Biochemist: The target is a globin family protein from Alphaproteobacteria: MQREQIILVQDTWQHVLPIAEVAADLFYERLFEIDPNVKALFENADLSAQKGKLLQMLAATIADLHAPATLFRDLEELGHRHATYGVQPEHYDLVGKALLWTLEKGLADIWSIEVREAWAAAYGLIAQKMLKGAARAEMGDDYVQAYRNGLR

The starting design is a 64-residue minibinder: SDRRLLREAIEAVRNGASIEELEKIVEKVEDRVVKEIAEHILKNKELFTPEGMIEYIRRLRRQV

A model of the two together, with the target as the first chain:
């Protein structure tokens, strides 16, 4: 990510924070609308707790975009845990689509192609590192290598 | 547009608008999703103050 993109994500995140709870609700609603089968992953989950974890993860990740070594380790650990819940690699694409749609709605007239590109880059980095952690949990080096080739 | 109306609602909250003023803005919003965001803004005006945001962040850190 370029420095300008990091600043743009951090600046626009400040606009999301006062609406973070409704934004997270809309994110999950959109995610389940795109793929109803994903809802099964949350069948026994407390969605309020899952929303809190999402918001904590995003807040921490956005704050640490300047400090990649610690951030990447934390994202890999998060991806490892999500793999134990049954999250699959294709779910990260669905999450990305739902996230960008939610930000578009919530950021309203602040939303631009530059803001979208910055958030897409940030999410791409998050997903890449989480998938690296997931691959170590379930499928080893073959899966990590396939993911990297798809991103390149 | 709904995009402009959402920004107008946020600015109104930050400028201390009455609940009646905010309700007029929300009423104009046509898109269900944007209206849901606008209704949240109306119901959670404290989140647009430094004190309310600090308290929200404390609650968020407490969640697991």
């Amino acid at each position: 990510m370029q420095r300008e993109q990091i600043i743009l994500v951090q600046d626009t995140w400040q606009h999301v924070l006062p609406i973070a709870e409704v934004a997270a609700d809309l994110f999950y609603e959109r995610l389940f609308e795109i793929d109803p089968n994903v809802k099964a992953l949350f069948e026994n989950a407390d969605l309020s707790a899952q929303k809190g974890k999402l918001l904590q993860m995003l807040a921490a990740t956005i704050a640490d975009l300047h400090a990649p070594a610690t951030l990447f380790r934390d994202l890999e650990e998060l991806g490892h845990r999500h793999a134990t819940y049954g999250v699959q690699p294709e779910h990260y694409d669905l999450v990305g689509k739902a996230l960008l749609w939610t930000l578009e709605k919530g950021l309203a007239d602040i939303w631009s192609i530059e803001v979208r590109e910055a958030w897409a880059a940030a999410y791409g980095l998050i997903a890449q590192k989480m998938l690296k952690g997931a691959a170590r949990a379930e499928m080893g080096d073959d899966y990590v290598q396939a993911y990297r080739n798809g991103l390149r | 547009s709904d995009r402009r109306l959402l920004r107008e609602a946020i600015e109104a909250v930050r400028n201390g608008a009455s609940i009646e003023e905010l309700e007029k803005i929300v009423e104009k919003v046509e898109d269900r999703v944007v209206k849901e965001i606008a209704e949240h803004i109306l119901k959670n005006k404290e989140l647009f103050t430094p004190e309310g945001m600090i308290e929200y962040i404390r609650r968020l850190r407490r969640q697991v």

How does it sit?

Structural biologist: Every structure and binding outcome here is predicted, not measured. The binder's helix 3 lays Val33 and Ile37 on a patch formed by target Ile19, Leu26, Trp101 and Lys105. Helix 1 meets the target loop around Ala108 and Asp109, while helix 4 reaches from target Leu17 and Glu21 across to Leu55 and Gln56.

Biochemist: True or false: changing the binder's arginine 3 to methionine, arginine 14 to isoleucine and isoleucine 37 to histidine boosts affinity.

Structural biologist: False; predicted affinity falls sharply, and no reliable pose emerges. Binder Arg3 originally hydrogen-bonds to the backbone of target Ala108 and Trp111, which methionine's side chain cannot do. Histidine brings polarity to a greasy patch, while binder Arg14 has no steady contact to lose. Any of the changes could contribute.

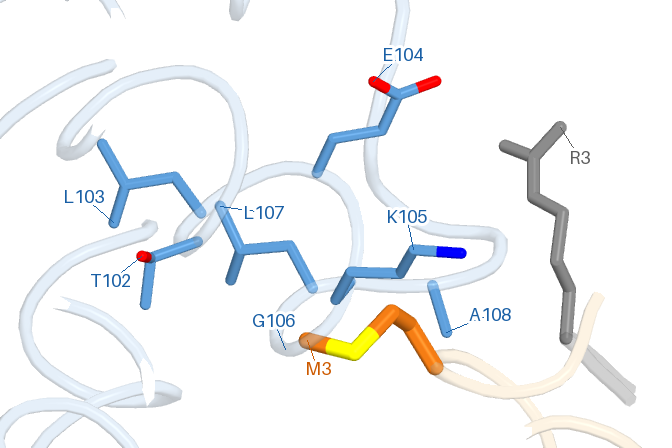
Arginine 3 to methionine, overlaid on the earlier pose near target Ala108, with the old side chain gray, the new orange and target residues blue. Here and below, any dashes link polar atoms that lie close in one sampled model; the text goes by what most predictions agree on, which may be fewer bonds.

Biochemist: Quick check on histidine 40 to tyrosine: gain, loss or wash?

Structural biologist: A predicted gain, so this becomes the working design. On helix 3, histidine touches target Ile19 and Val22 and hydrogen-bonds to the backbone of Pro18. Tyrosine gives up that bond, keeps the packing and also reaches target Glu21. The larger ring probably covers this surface better.

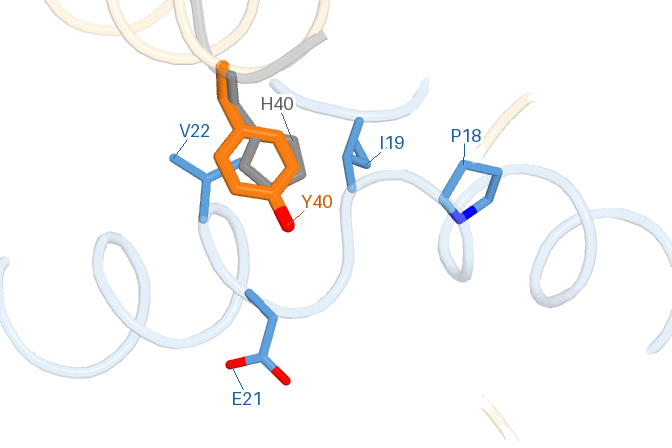
Histidine 40 to tyrosine, with target Pro18, Ile19, Glu21 and Val22.

Biochemist: Is the valine 13 to alanine variant a stronger binder?

Structural biologist: No, it is predicted to be much weaker. Neither side chain on helix 1 steadily touches the target, yet binder Arg32, Tyr40 and Leu47 lose their respective contacts with target Glu29, Ile19 and Pro18, while binder Phe48 picks up Ile19. Valine may brace the binder's own fold.

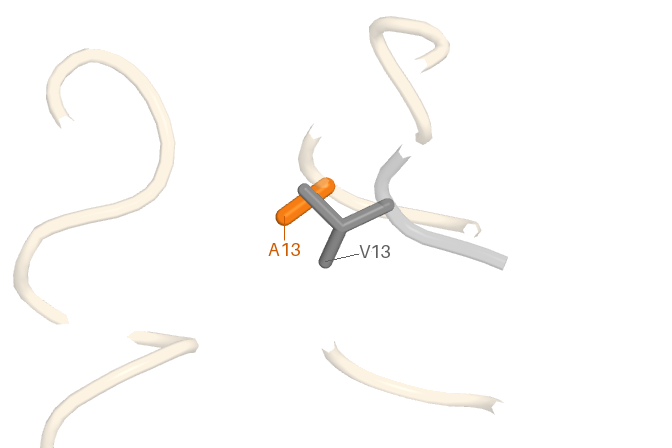
Valine 13 to alanine, with no target residue close enough to draw.

Biochemist: Any benefit from arginine 7 to asparagine, arginine 14 to glutamine, valine 33 to serine and leucine 47 to alanine?

Structural biologist: None; the set is a large predicted liability, with no dependable placement. In the working design, Arg7 forms a salt bridge with target Asp109, Val33 sits on the hydrophobic patch, and loop residue Leu47 rests on target Pro18, which binder Arg14 grazes. Shedding charge and hydrophobic surface together is plausibly too costly.

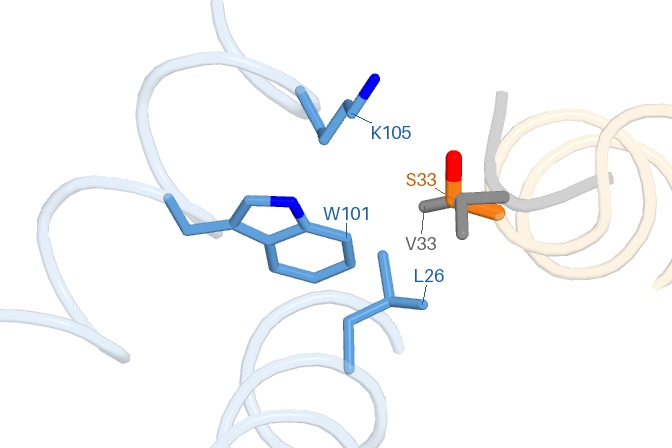
Valine 33 to serine, with target Leu26, Trp101 and Lys105.

Biochemist: What does leucine 6 to tryptophan do to affinity?

Structural biologist: It lowers predicted affinity steeply. Leucine on helix 1 lies against target Ala108, and with tryptophan the docking becomes uncertain. There may be no room for a double ring beside that loop.

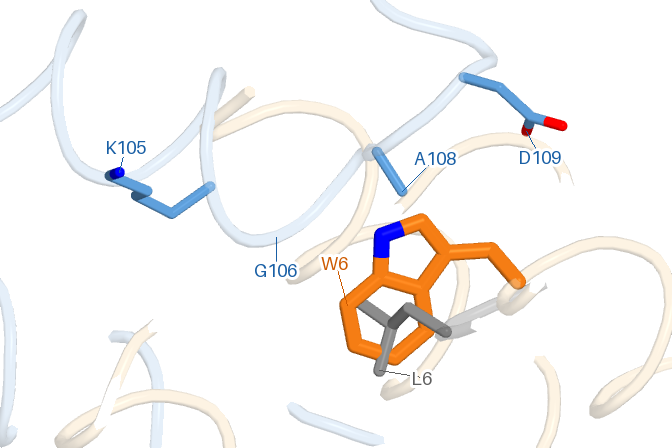
Leucine 6 to tryptophan, overlaid on the earlier pose near target Ala108 and Asp109.

Biochemist: Is valine 64 to alanine going to make binding worse?

Structural biologist: No, it is expected to bind about equally, and the working design stays. Valine at the binder's tail brushes target Lys53 and Gln56, whereas alanine settles against Gln56. The extra bulk seems dispensable.

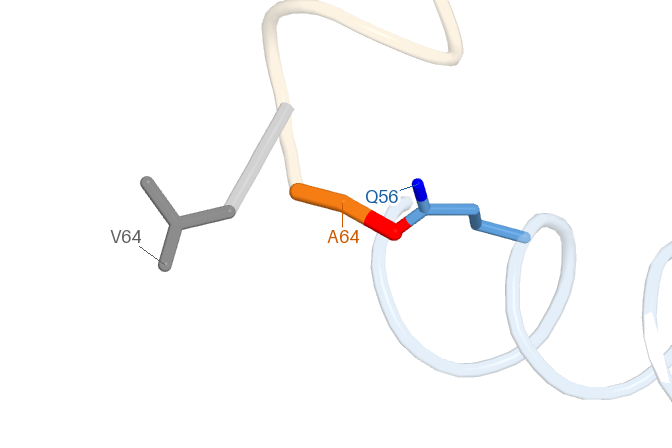
Valine 64 to alanine, with target Gln56.

Biochemist: True or false: aspartate 31 to glutamate, methionine 53 to leucine and tyrosine 56 to arginine raise affinity.

Structural biologist: False; computed affinity drops a long way, without a trustworthy pose. Beforehand, the binder's loop residue Asp31 pairs with target Lys105. On helix 4, Met53 covers target Leu17 and Pro18, and binder Tyr56 lies on target Ala20 and Glu21, hydrogen-bonding to the latter. Arginine could complement that glutamate, so altered shape may be the trouble, but no change is isolated.

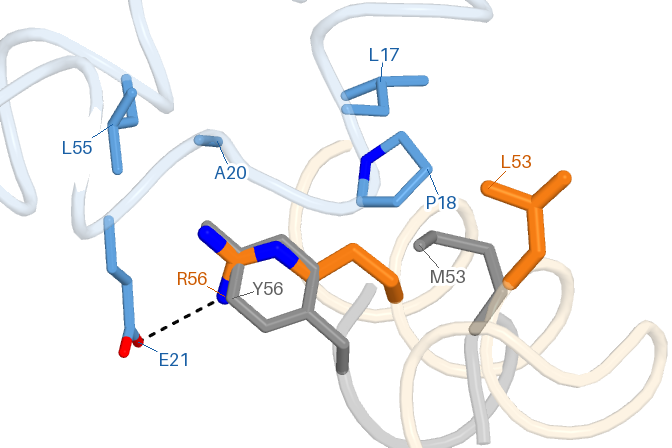
Tyrosine 56 to arginine and methionine 53 to leucine, with target Leu17, Pro18, Ala20 and Glu21.

Biochemist: Gain, loss or wash for glutamate 36 to methionine, lysine 45 to proline, isoleucine 54 to arginine and valine 64 to alanine?

Structural biologist: A modelled gain, and all four enter the working design. Glu36 on helix 3 touches target Val22 but sits near the like-charged Glu29. Methionine removes that likely repulsion and meets target Leu26. Binder positions 45, in a loop, and 54, on helix 4, make no steady contact before or after, and Ala64 again meets target Gln56. Methionine is a tempting explanation, though unproven.

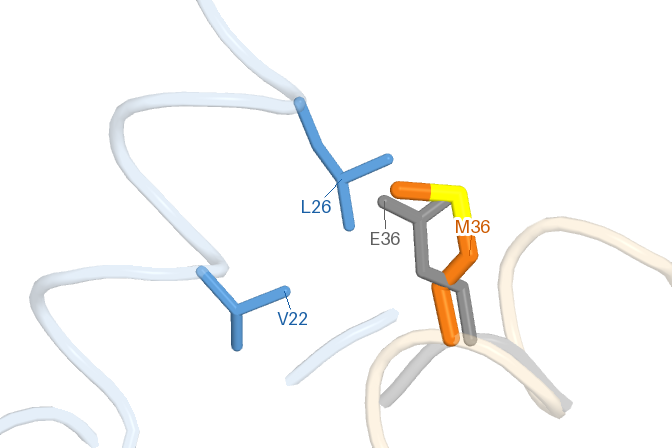
Glutamate 36 to methionine, with target Val22 and Leu26.

Biochemist: Do arginine 3 to glutamine, isoleucine 41 to tyrosine, phenylalanine 48 to leucine and leucine 60 to tyrosine make a stronger binder?

Structural biologist: No, a far weaker one by prediction, with no convincing pose. Besides binder Arg3's backbone bonds, this round puts at risk the packing of Ile41 on target Ile19, Phe48 on target Pro18, and Leu60 on target Leu55 and Gln56. The tyrosines may crowd sites that suit smaller residues.

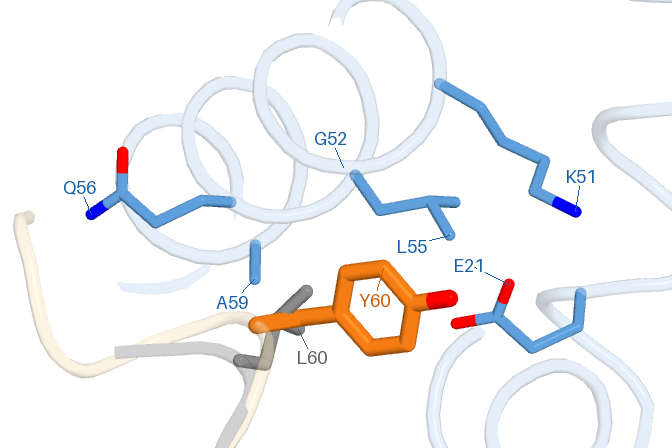
Leucine 60 to tyrosine, overlaid on the earlier pose near target Leu55 and Gln56.

Biochemist: Any binding benefit from asparagine 15 to arginine?

Structural biologist: No predicted benefit and no harm, so it isn't kept. This helix 1 position has no steady target contact either way, presumably leaving the new charge without a partner.

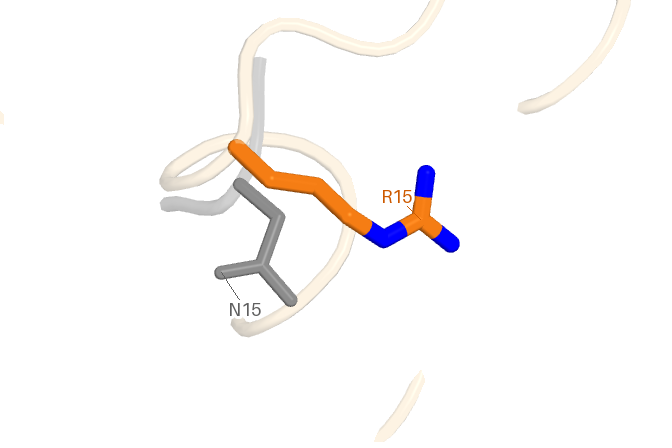
Asparagine 15 to arginine, with no target residue close enough to draw.

Biochemist: What happens to affinity with valine 33 to isoleucine, leucine 47 to lysine, phenylalanine 48 to tyrosine and tyrosine 56 to serine?

Structural biologist: Predicted affinity falls heavily, and the placement is unresolved. The binder loop covering target Pro18 becomes more polar, serine lacks the ring that lies on target Ala20 and Glu21, and isoleucine adds bulk where valine meets target Trp101. Their effects can't be separated.

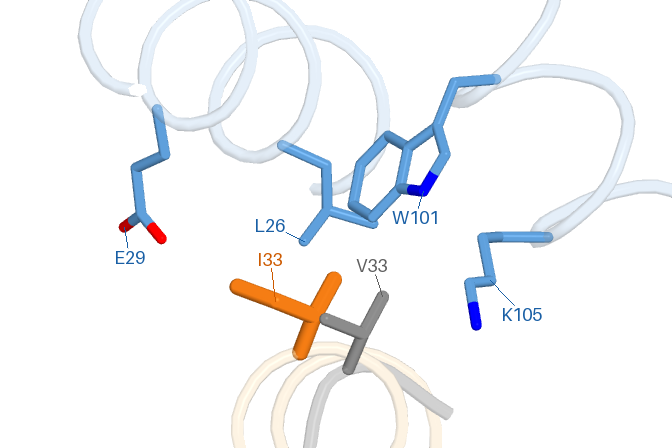
Valine 33 to isoleucine, with target Leu26, Glu29, Trp101 and Lys105.

Biochemist: Is the aspartate 31 to leucine variant going to bind worse?

Structural biologist: Yes, much worse in the prediction, with no reliable docking. Leucine cannot replace aspartate's salt bridge to target Lys105. That suggests the pairing matters, although aspartate may also shape the binder loop leading into helix 3.

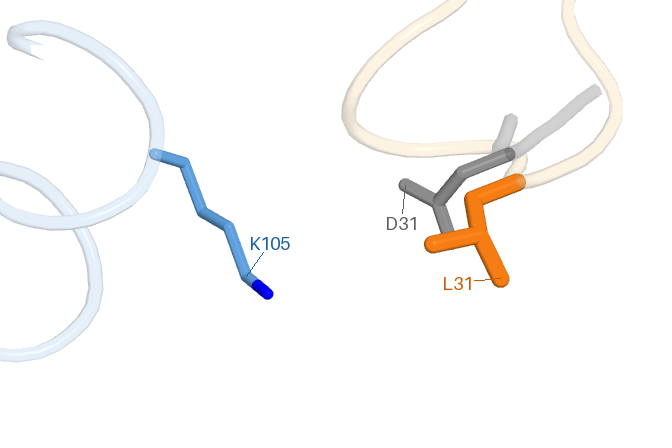
Aspartate 31 to leucine, with target Lys105.

Biochemist: True or false: leucine 60 to tryptophan boosts affinity.

Structural biologist: False; modelled affinity goes down sharply. Leucine on helix 4 contacts target Leu55 and Gln56. Tryptophan keeps Leu55 and reaches target Leu17 and Ala20, but both it and binder Ala64 lose Gln56. The big ring may push the helix end out of place despite its new contacts.

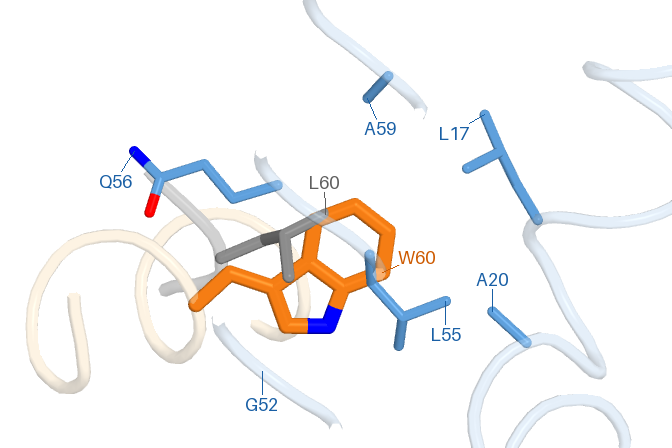
Leucine 60 to tryptophan, with target Leu17, Ala20, Leu55 and Gln56.

Biochemist: Quick check on arginine 4 to tyrosine, isoleucine 10 to valine and glutamate 55 to arginine: gain, loss or wash?

Structural biologist: A predicted gain, and all three join the working design. On helix 1, Arg4 has no steady contact, whereas tyrosine leans on target Asp109. Binder positions 10 and 55, on helices 1 and 4, stay out of steady contact. The new packing may help, but so might indirect effects on fold or charge.

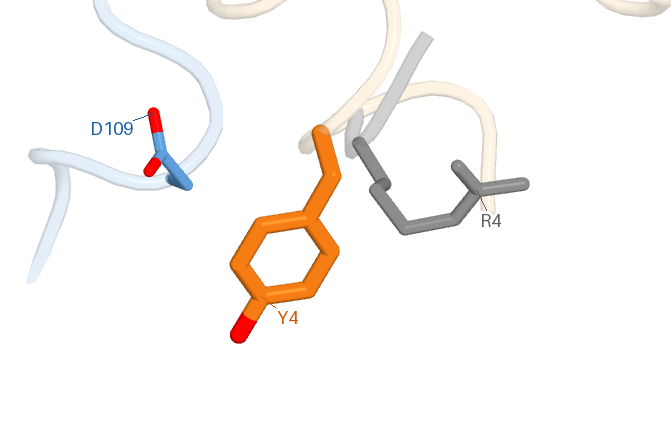
Arginine 4 to tyrosine, with target Asp109.

Biochemist: Is binding stronger with leucine 6 to tyrosine, arginine 7 to tyrosine, arginine 32 to leucine and valine 33 to threonine?

Structural biologist: No, it is computed to be far weaker, with no credible pose. Replacing the arginines removes the salt-bridge partners of target Asp109 and Glu29. Extra bulk beside target Ala108 and a hydroxyl on the hydrophobic patch could add to the cost.

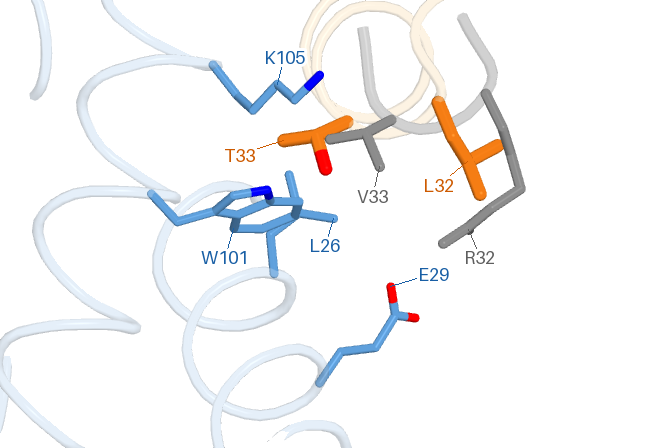
Valine 33 to threonine and arginine 32 to leucine, overlaid on the earlier pose near target Leu26, Glu29 and Trp101.

Biochemist: Any benefit from leucine 6 to serine, methionine 36 to glutamate, isoleucine 37 to histidine and tyrosine 40 to aspartate?

Structural biologist: None; they are a severe predicted liability, leaving the docking uncertain. Side chains that cover target Ala108, Leu26, Ile19 and Val22 all turn polar or charged, and the new acids may be repelled by target Glu21 and Glu29.

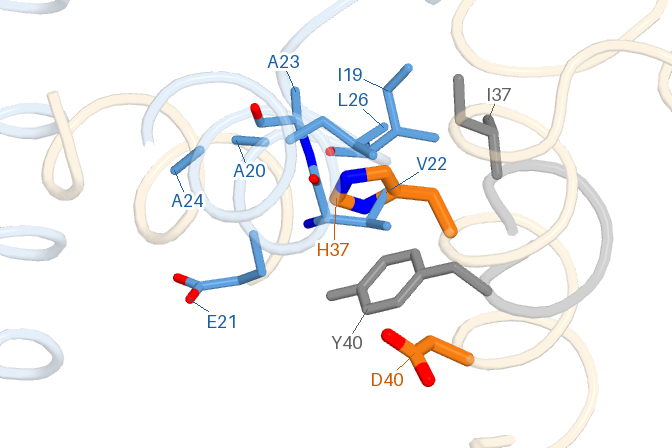
Isoleucine 37 to histidine and tyrosine 40 to aspartate, overlaid on the earlier pose near target Ile19, Glu21, Val22 and Leu26.

Biochemist: What do arginine 3 to valine, tyrosine 56 to methionine and leucine 60 to valine do to affinity?

Structural biologist: They lower predicted affinity greatly, and no clear pose remains. The new side chains cannot reproduce arginine's hydrogen bond to the backbone of target Trp111 or tyrosine's to target Glu21. Binder Val60 may also fall short of target Leu55.

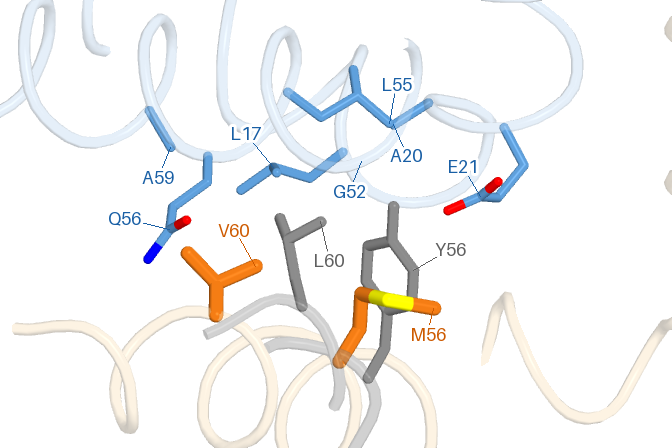
Tyrosine 56 to methionine and leucine 60 to valine, overlaid on the earlier pose near target Glu21, Leu55 and Gln56.

Biochemist: Which design comes out best?

Structural biologist: The working design carrying Tyr4, Val10, Met36, Tyr40, Pro45, Arg54, Arg55 and Ala64. It is predicted to bind far better than the start, with a confidently modelled interface.

Its sequence is: SDRYLLREAVEAVRNGASIEELEKIVEKVEDRVVKMIAEYILKNPELFTPEGMRRYIRRLRRQA

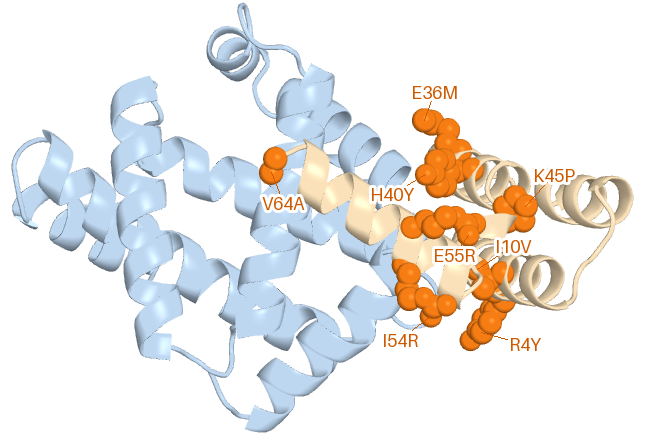
The final complex, with the target pale blue, the binder pale orange and side chains that differ from the start as orange spheres.

Biochemist: So what does this target want from a binder?

Structural biologist: The predictions favor a hydrophobic face on helix 3, with binder Val33, Met36, Ile37, Tyr40 and Ile41 covering target Ile19, Val22, Leu26 and Trp101. Binder Leu47, Phe48 and Met53 extend that cover over target Pro18. Around it, they favor complementary charges: binder Asp31 with target Lys105, Arg7 with target Asp109, and Arg32 with target Glu29. Binder Arg3 and Tyr56 supply hydrogen bonds, and Tyr4 adds packing. Many of these positions change only in groups, so their individual importance is inferred.

Single changes give the clearest advice. At binder positions 6 and 60 the predictions favor leucine over bulky tryptophan, and at 40 tyrosine over histidine. They argue against trading binder Asp31 for leucine, or trimming Val13 just because it lies off the interface. More tentatively, they disfavor polar residues on the hydrophobic patch and acids facing the target's glutamates.